A binder for this site had to cover exposed aromatic side chains on a β-sheet, accommodate a helix bearing both positive and negative charges, and hold a proline- and glycine-rich tail that offered little side-chain surface. The target was molybdopterin converting factor subunit 1 from Methanomicrobia, and the binder was a nanobody.

Target sequence: MKVEVRFFARCREIVGEKQRAVELEDGMTLKDFKDLLMREYPALKRLTLLISLNHAYADPEAKLKDQDEIAVFPPVSGG

Starting nanobody: QVQLQESGGGLVQAGGSLRLSCAASGRLSSDAQMGWFRQAPGTEREFVAAIFVEEEFPYYADSVKGRFTISIDKAKNTVYLQMNSLKPEDTAVYYCAAADYVDSDTDTAYWGQGTQVTVSS

The two are predicted to dock like this:
Amino acid sequence: MKVEVRFFARCREIVGEKQRAVELEDGMTLKDFKDLLMREYPALKRLTLLISLNHAYADPEAKLKDQDEIAVFPPVSGG
Amino acid sequence: QVQLQESGGGLVQAGGSLRLSCAASGRLSSDAQMGWFRQAPGTEREFVAAIFVEEEFPYYADSVKGRFTISIDKAKNTVYLQMNSLKPEDTAVYYCAAADYVDSDTDTAYWGQGTQVTVSS
Repeated sequence: MKVEVRFFARCREIVGEKQRAVELEDGMTLKDFKDLLMREYPALKRLTLLISLNHAYADPEAKLKDQDEIAVFPPVSGG
Repeated sequence: QVQLQESGGGLVQAGGSLRLSCAASGRLSSDAQMGWFRQAPGTEREFVAAIFVEEEFPYYADSVKGRFTISIDKAKNTVYLQMNSLKPEDTAVYYCAAADYVDSDTDTAYWGQGTQVTVSS
């Protein structure tokens, strides 16, 4: 399946791209995708990452579907 | 230094609508986001919605998606939360927040003083 991934703020700087299409194996969850990213871009491990799915927070166990839109960014934090 | 000023809270009947506004003074970087959190009595503050200012890219808590819409007027440095189909469980103090990622691995967070939204049944 193919998903669209957008990167914001420090995440964009680490990855070097604003957006890219990613081919994923069927059955991957949002958590599996987050783990994949952290393996490919180890510098992301220094950040608190938030991942949205189709413009919303989602259960880490949510299964990804073809044409899903994923956004990766640091969260709004209170310090 | 950024200051946030909320407005638009009030009392509304269930099923009704309100629009909250948050005006930002000062500078936010091109990576900044602005958004809304809420807190009802006896609960922890929870995320409602946010938008990346430059990209105008919104995202929402699952509980409000489809009912609430966040938008920005860049010319006024003002973020809006349009709240439709309001329910009594939406009753809370709504806080504007901004996060800016200037020159750091961590964000700098700014908070408004809050505006009360009360939804009567």

All structures and outcomes here were computed, so each verdict reflects a predicted interface and not an assay. Residues are numbered sequentially along each chain, without an antibody numbering scheme. In each round, a script mutated the best design so far, the incumbent, and the variant was compared with it.

Round 1 tried F52→L in CDR2, where the phenylalanine rested against the target's strand residues F8 and F73. The variant ranked worse. Leucine still reached both rings, but contacts shifted elsewhere, and binder D31 lost its salt bridge to target R12. An aromatic side chain probably fitted this patch more closely.

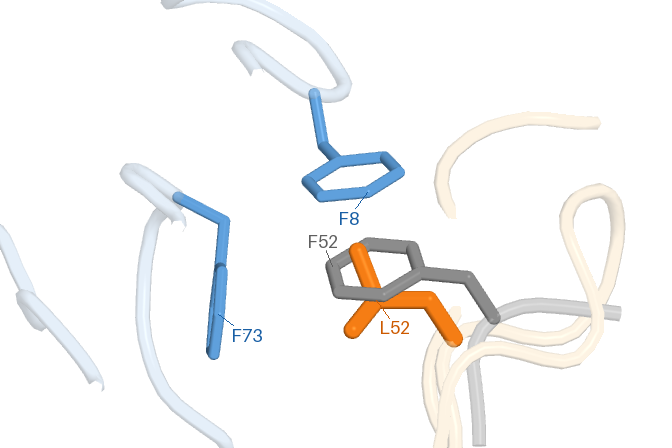
F52→L beside target F8 and F73, with the old side chain in gray, the new one in orange and target residues in blue. Each close-up shows one of several predicted models, with close polar atoms joined by dashes; the description keeps to bonds found in a majority of the models.

In round 2, Q33→D replaced a CDR1 glutamine that hydrogen-bonded to the backbone of target P74 and lay against V76 in the tail. The mutation was predicted to be deleterious. Aspartate lost the bond and only grazed V76, plausibly because it is shorter and has no amide to donate a hydrogen bond.

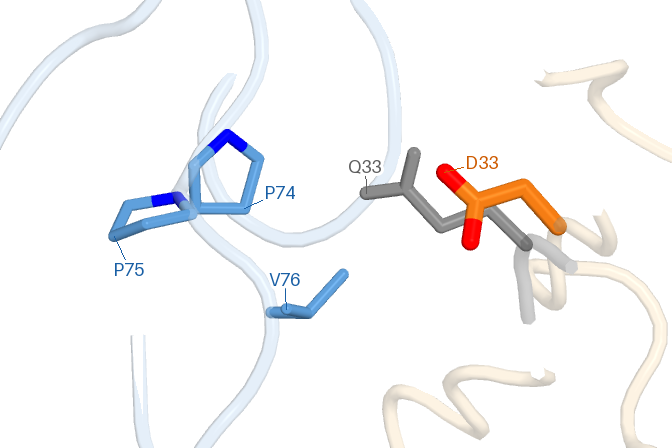
Q33→D with target P74, P75 and V76.

Round 3 lengthened a CDR1 acid with D31→E. The aspartate touched target A9 and paired with R12, close to the like charge of target E13. The change was predicted to diminish binding. Glutamate kept both charged neighbours and hydrogen-bonded to the A9 backbone, so the contacts did not explain the decline.

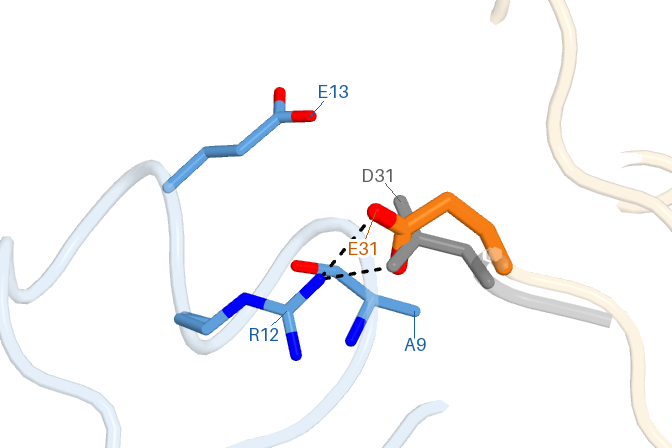
D31→E near target A9, R12 and E13.

Round 4 combined P58→L/Y59→G in CDR2. The proline's backbone hydrogen-bonded to target H55, while the tyrosine sat among target H55, Y57 and F73. The pair ranked far worse, and the nanobody could not be placed reliably on the target. Removing the tyrosine ring was a likely cause, although the two effects were not separated.

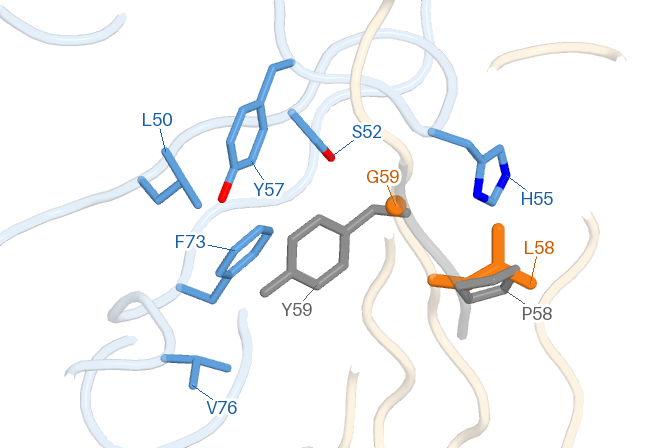
P58→L/Y59→G laid onto the incumbent's pose, with target L50, S52, H55, Y57, F73 and V76.

Round 5 tested Q33→I, again replacing the glutamine that engaged target P74 and V76. This was predicted to be strongly deleterious. Isoleucine made only marginal contact with V76, and binder F37 lost its contact with that valine too. Taken with the aspartate result, this suggested that the position needed glutamine's reach and hydrogen-bond donor.

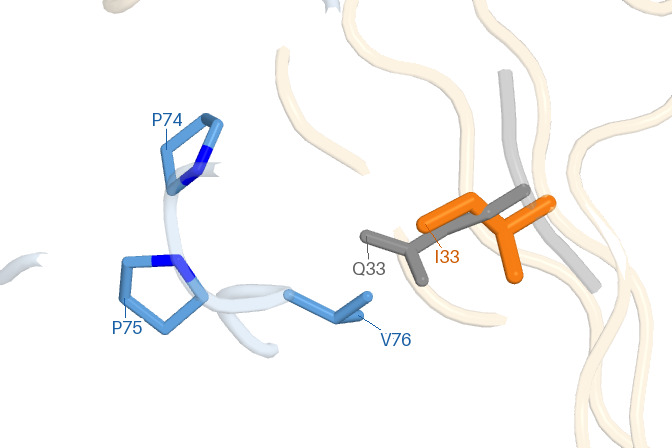
Q33→I beside target P74, P75 and V76.

In round 6, P58→I changed only the proline whose backbone bonded to target H55. The design ranked worse. That bond survived, while binder D107 lost a hydrogen bond to target S77. Proline's constrained ring may have helped to set the shape of CDR2.

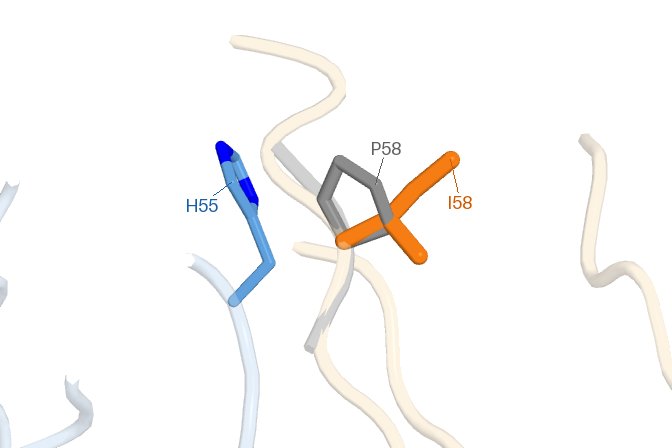
P58→I next to target H55.

Round 7 introduced F57→W/D107→E. The CDR2 phenylalanine lay across target R6, F8, H55 and A71, and the CDR3 aspartate hydrogen-bonded to target S77. Together the mutations were predicted to boost binding, and the variant became the incumbent.

Tryptophan kept the old contacts and added target F73. Glutamate retained the bonds to S77, reached the backbone of target G78 and G79, and lay along S77 and G78. Elsewhere, binder Y59 gained target L50, while binder Y101 lost its contact with target A9 and its bond to P74. A broader ring and a longer acid could each have helped, but neither was tested alone.

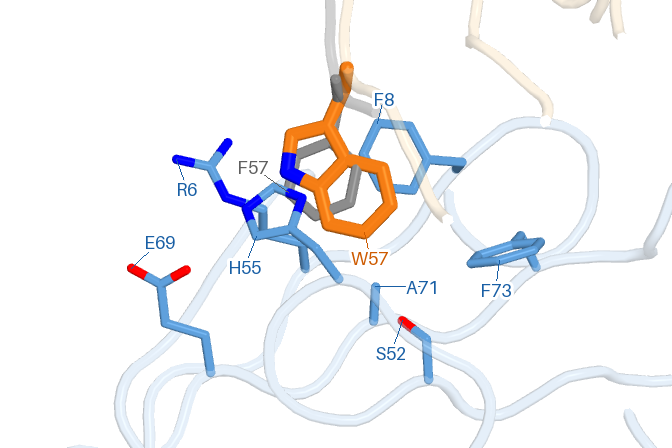
F57→W among target R6, F8, S52, H55, E69, A71 and F73.

Round 8 made E55→F in CDR2 of the new incumbent, where the glutamate touched target F8 and formed a salt bridge with R12. Predicted binding was sharply diminished, and the model settled on no dependable arrangement of the complex. The charge pair was probably worth more than another ring beside F8.

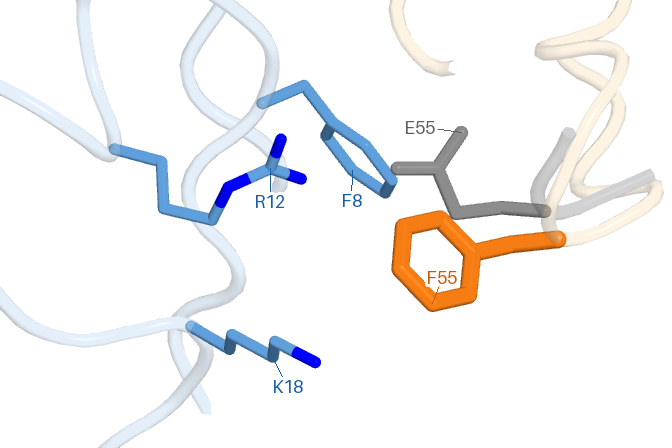
E55→F with target F8, R12 and K18.

Round 9 applied Y59→E to the tyrosine that now contacted target L50, H55, Y57 and F73. It ranked far worse. Glutamate hydrogen-bonded to target S52 and still met H55 and F73, but no longer L50 or Y57. The backbone bond between binder Y60 and target Y57 also disappeared. A new polar bond apparently could not repay the cost of swapping a ring for a charge on this largely nonpolar surface.

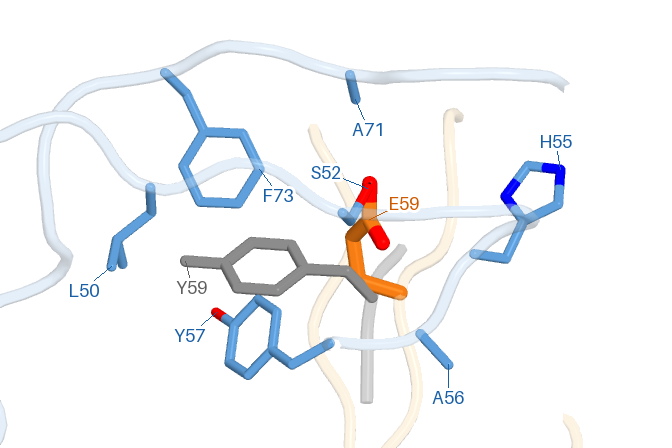
Y59→E amid target residues including L50, S52, H55, Y57 and F73.

Round 10 paired W57→T/D105→F. The tryptophan covered target R6, F8, H55, A71 and F73, while the CDR3 aspartate formed a salt bridge with target R10 and touched L47. The combination was predicted to be highly deleterious and left the binding mode uncertain. Losing the ring, the charge pair or both could have been responsible.

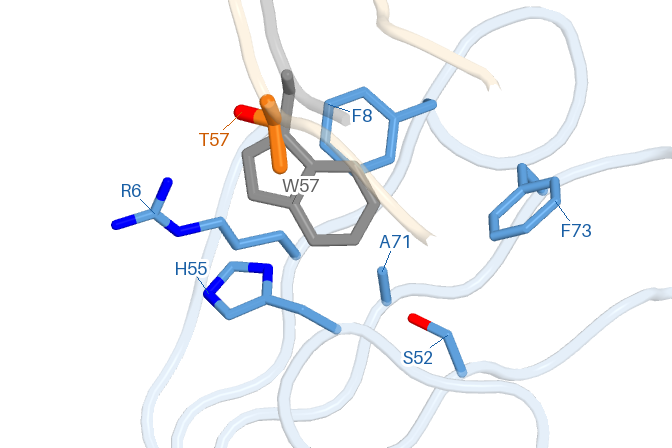
W57→T facing target R6, F8, S52, H55, A71 and F73.

In round 11, D31→I/W57→N exchanged both the acid paired with target R12 and the tryptophan lying over the target's sheet. The variant ranked far below the incumbent. No trustworthy placement emerged, perhaps because an aromatic contact and a salt bridge had again been removed together.

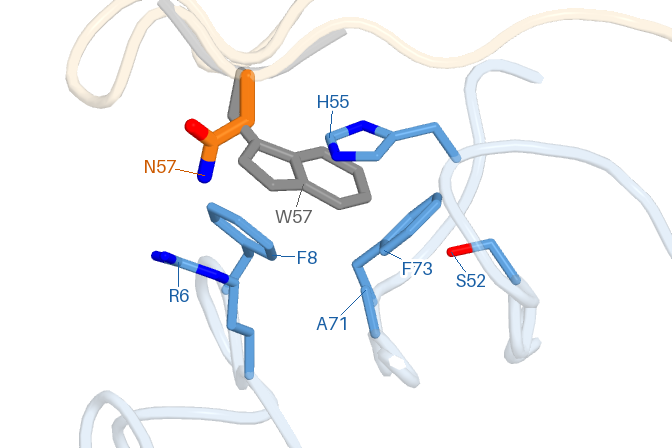
W57→N laid onto the incumbent's pose, with target R6, F8, S52, H55, A71 and F73.

Round 12 altered that same sheet-covering tryptophan alone, with W57→I. This was predicted to diminish binding greatly, and the complex could not be modelled with confidence. Hydrophobicity alone therefore seemed insufficient. A need for a broad, flat ring would fit every residue tried at this position.

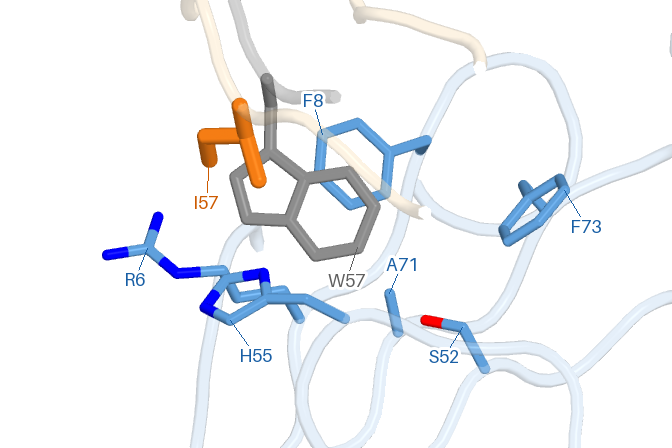
W57→I opposite target R6, F8, S52, H55, A71 and F73.

Round 13 tried F52→P at the phenylalanine adjoining target F8 and F73. The result ranked worse. Proline touched both, but among other shifts binder D31 lost its salt bridge to target R12, and binder Y59 and K65 lost contact with target Y57 and A56, respectively. As with leucine, a smaller side chain may have changed how the neighbouring loops sat.

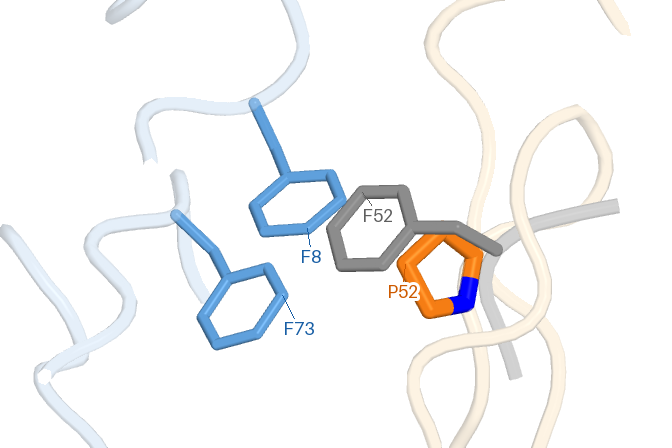
F52→P beside target F8 and F73.

Round 14 made A97→V at the base of CDR3, where alanine only brushed target V76. The mutation was predicted to be beneficial and joined W57 and E107 in the incumbent. Valine made full contact with V76, and binder Y59 gained a hydrogen bond to that residue's backbone. The added methyl groups probably filled spare room around the target's valine and helped seat the tail.

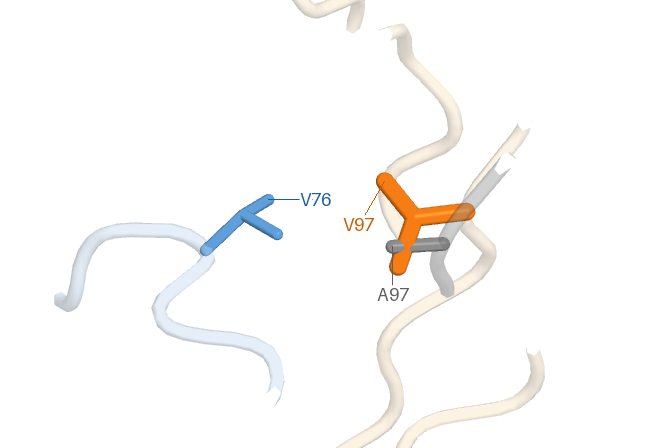
A97→V next to target V76.

Round 15 brought Y101→T/D105→S into CDR3. The tyrosine lay against target P74 and bonded to the backbone of P75, while the aspartate engaged target R10 and L47. This design ranked far worse. Neither new residue held a consistent contact, and binder E107 lost its backbone bonds to target S77 and G78. The smaller side chains seemed to loosen the loop's hold on the tail, though their individual shares were unknown.

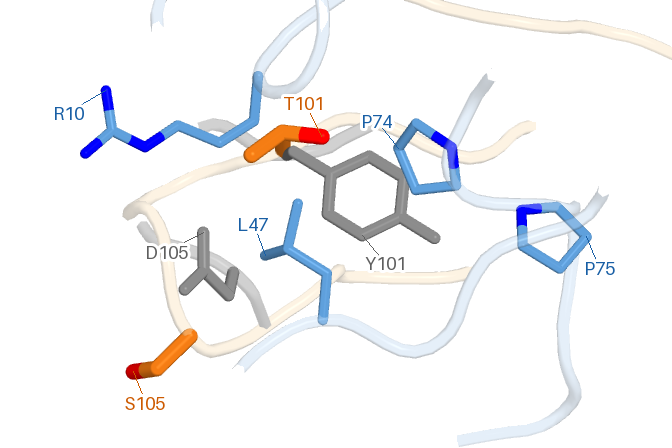
Y101→T/D105→S with target R10, L47, P74 and P75.

In round 16, Y101→K replaced only the tyrosine at target P74 and P75. It was predicted to be severely deleterious. Lysine made just a glancing contact with target E13. Binder D105 lost its salt bridge to target R10, and binder Y59 and E107 lost bonds to the tail's backbone. The tyrosine ring, well suited to stacking on proline, probably supported these surrounding interactions.

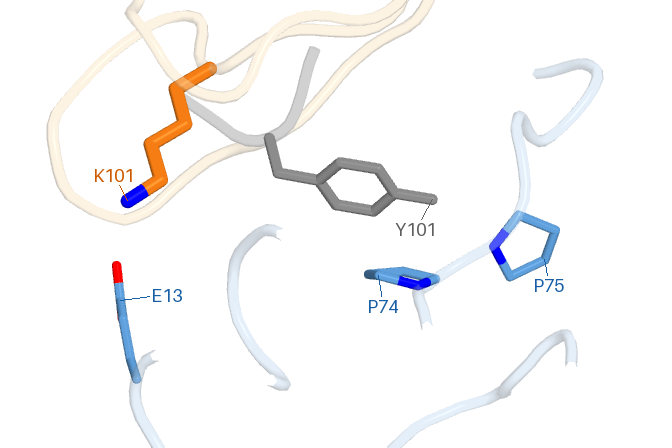
Y101→K near target E13, P74 and P75.

Round 17 tested A50→I in CDR2, at another alanine in faint contact with target V76. The mutation was predicted to diminish binding. Isoleucine did press against V76, but the tail's contacts were rearranged: binder F37 and E107 gained some, while binder Y59 and E107 lost their bonds to the backbone of target V76 and G78, respectively. The extra bulk may have nudged the tail out of position.

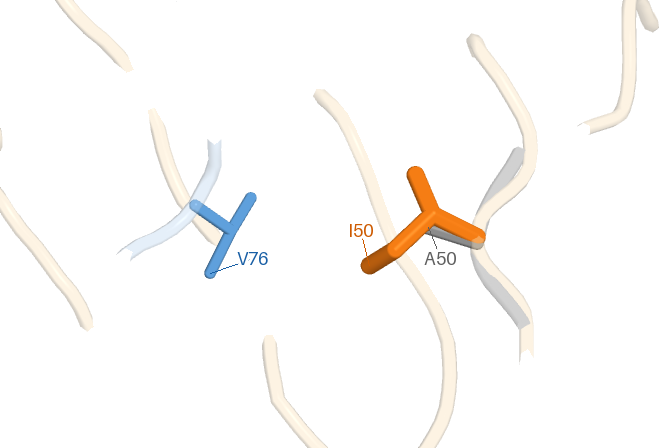
A50→I next to target V76.

Round 18 repeated F52→L on the current incumbent, whose phenylalanine still met target F8 and F73. This time it ranked far worse. Leucine kept both neighbours, and only the contact between binder K65 and target A56 was lost. The direction matched the earlier substitutions here, but the contacts did not account for the size of the drop.

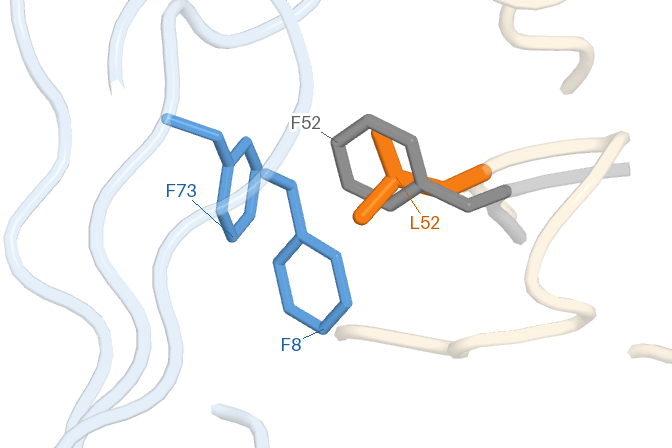
F52→L with target F8 and F73.

The best design overall came from round 14 and carried F57→W/A97→V/D107→E. It ranked far better than the starting nanobody, and its interface was predicted with confidence.

Final nanobody: QVQLQESGGGLVQAGGSLRLSCAASGRLSSDAQMGWFRQAPGTEREFVAAIFVEEEWPYYADSVKGRFTISIDKAKNTVYLQMNSLKPEDTAVYYCVAADYVDSDTETAYWGQGTQVTVSS

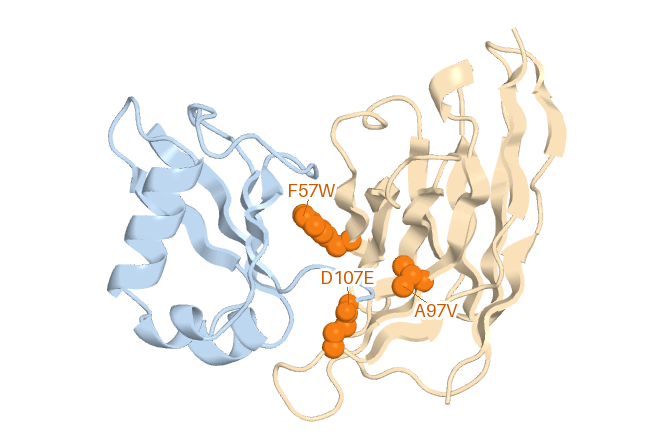
The whole final complex, with the target in pale blue, the binder in pale orange and the side chains that differ from the start as orange spheres.

Across the target's sheet and adjoining loop, the predictions favored an aromatic CDR2 surface made of binder F52, W57 and Y59, with P58 retained between them. Binder Y60 and K65 bonded to that loop's backbone, although neither was varied. Around the edge, the preferred design kept acids opposite the helix's arginines, with binder D31 and E55 at target R12 and binder D105 at target R10. The case for D105 was less direct, since it was only mutated in pairs.

Along the target's tail, the predictions favored backbone hydrogen bonds and a close nonpolar fit. That meant binder Q33 and Y101 at the prolines, a modestly larger V97 against target V76 and, in combination with W57, the longer acid E107 at target S77 and G78. The changes to avoid were replacing the interface rings with aliphatic, polar or charged residues, removing the amide at binder position 33 or the acid at 55, lengthening the acid at 31, and adding isoleucine's bulk at 50.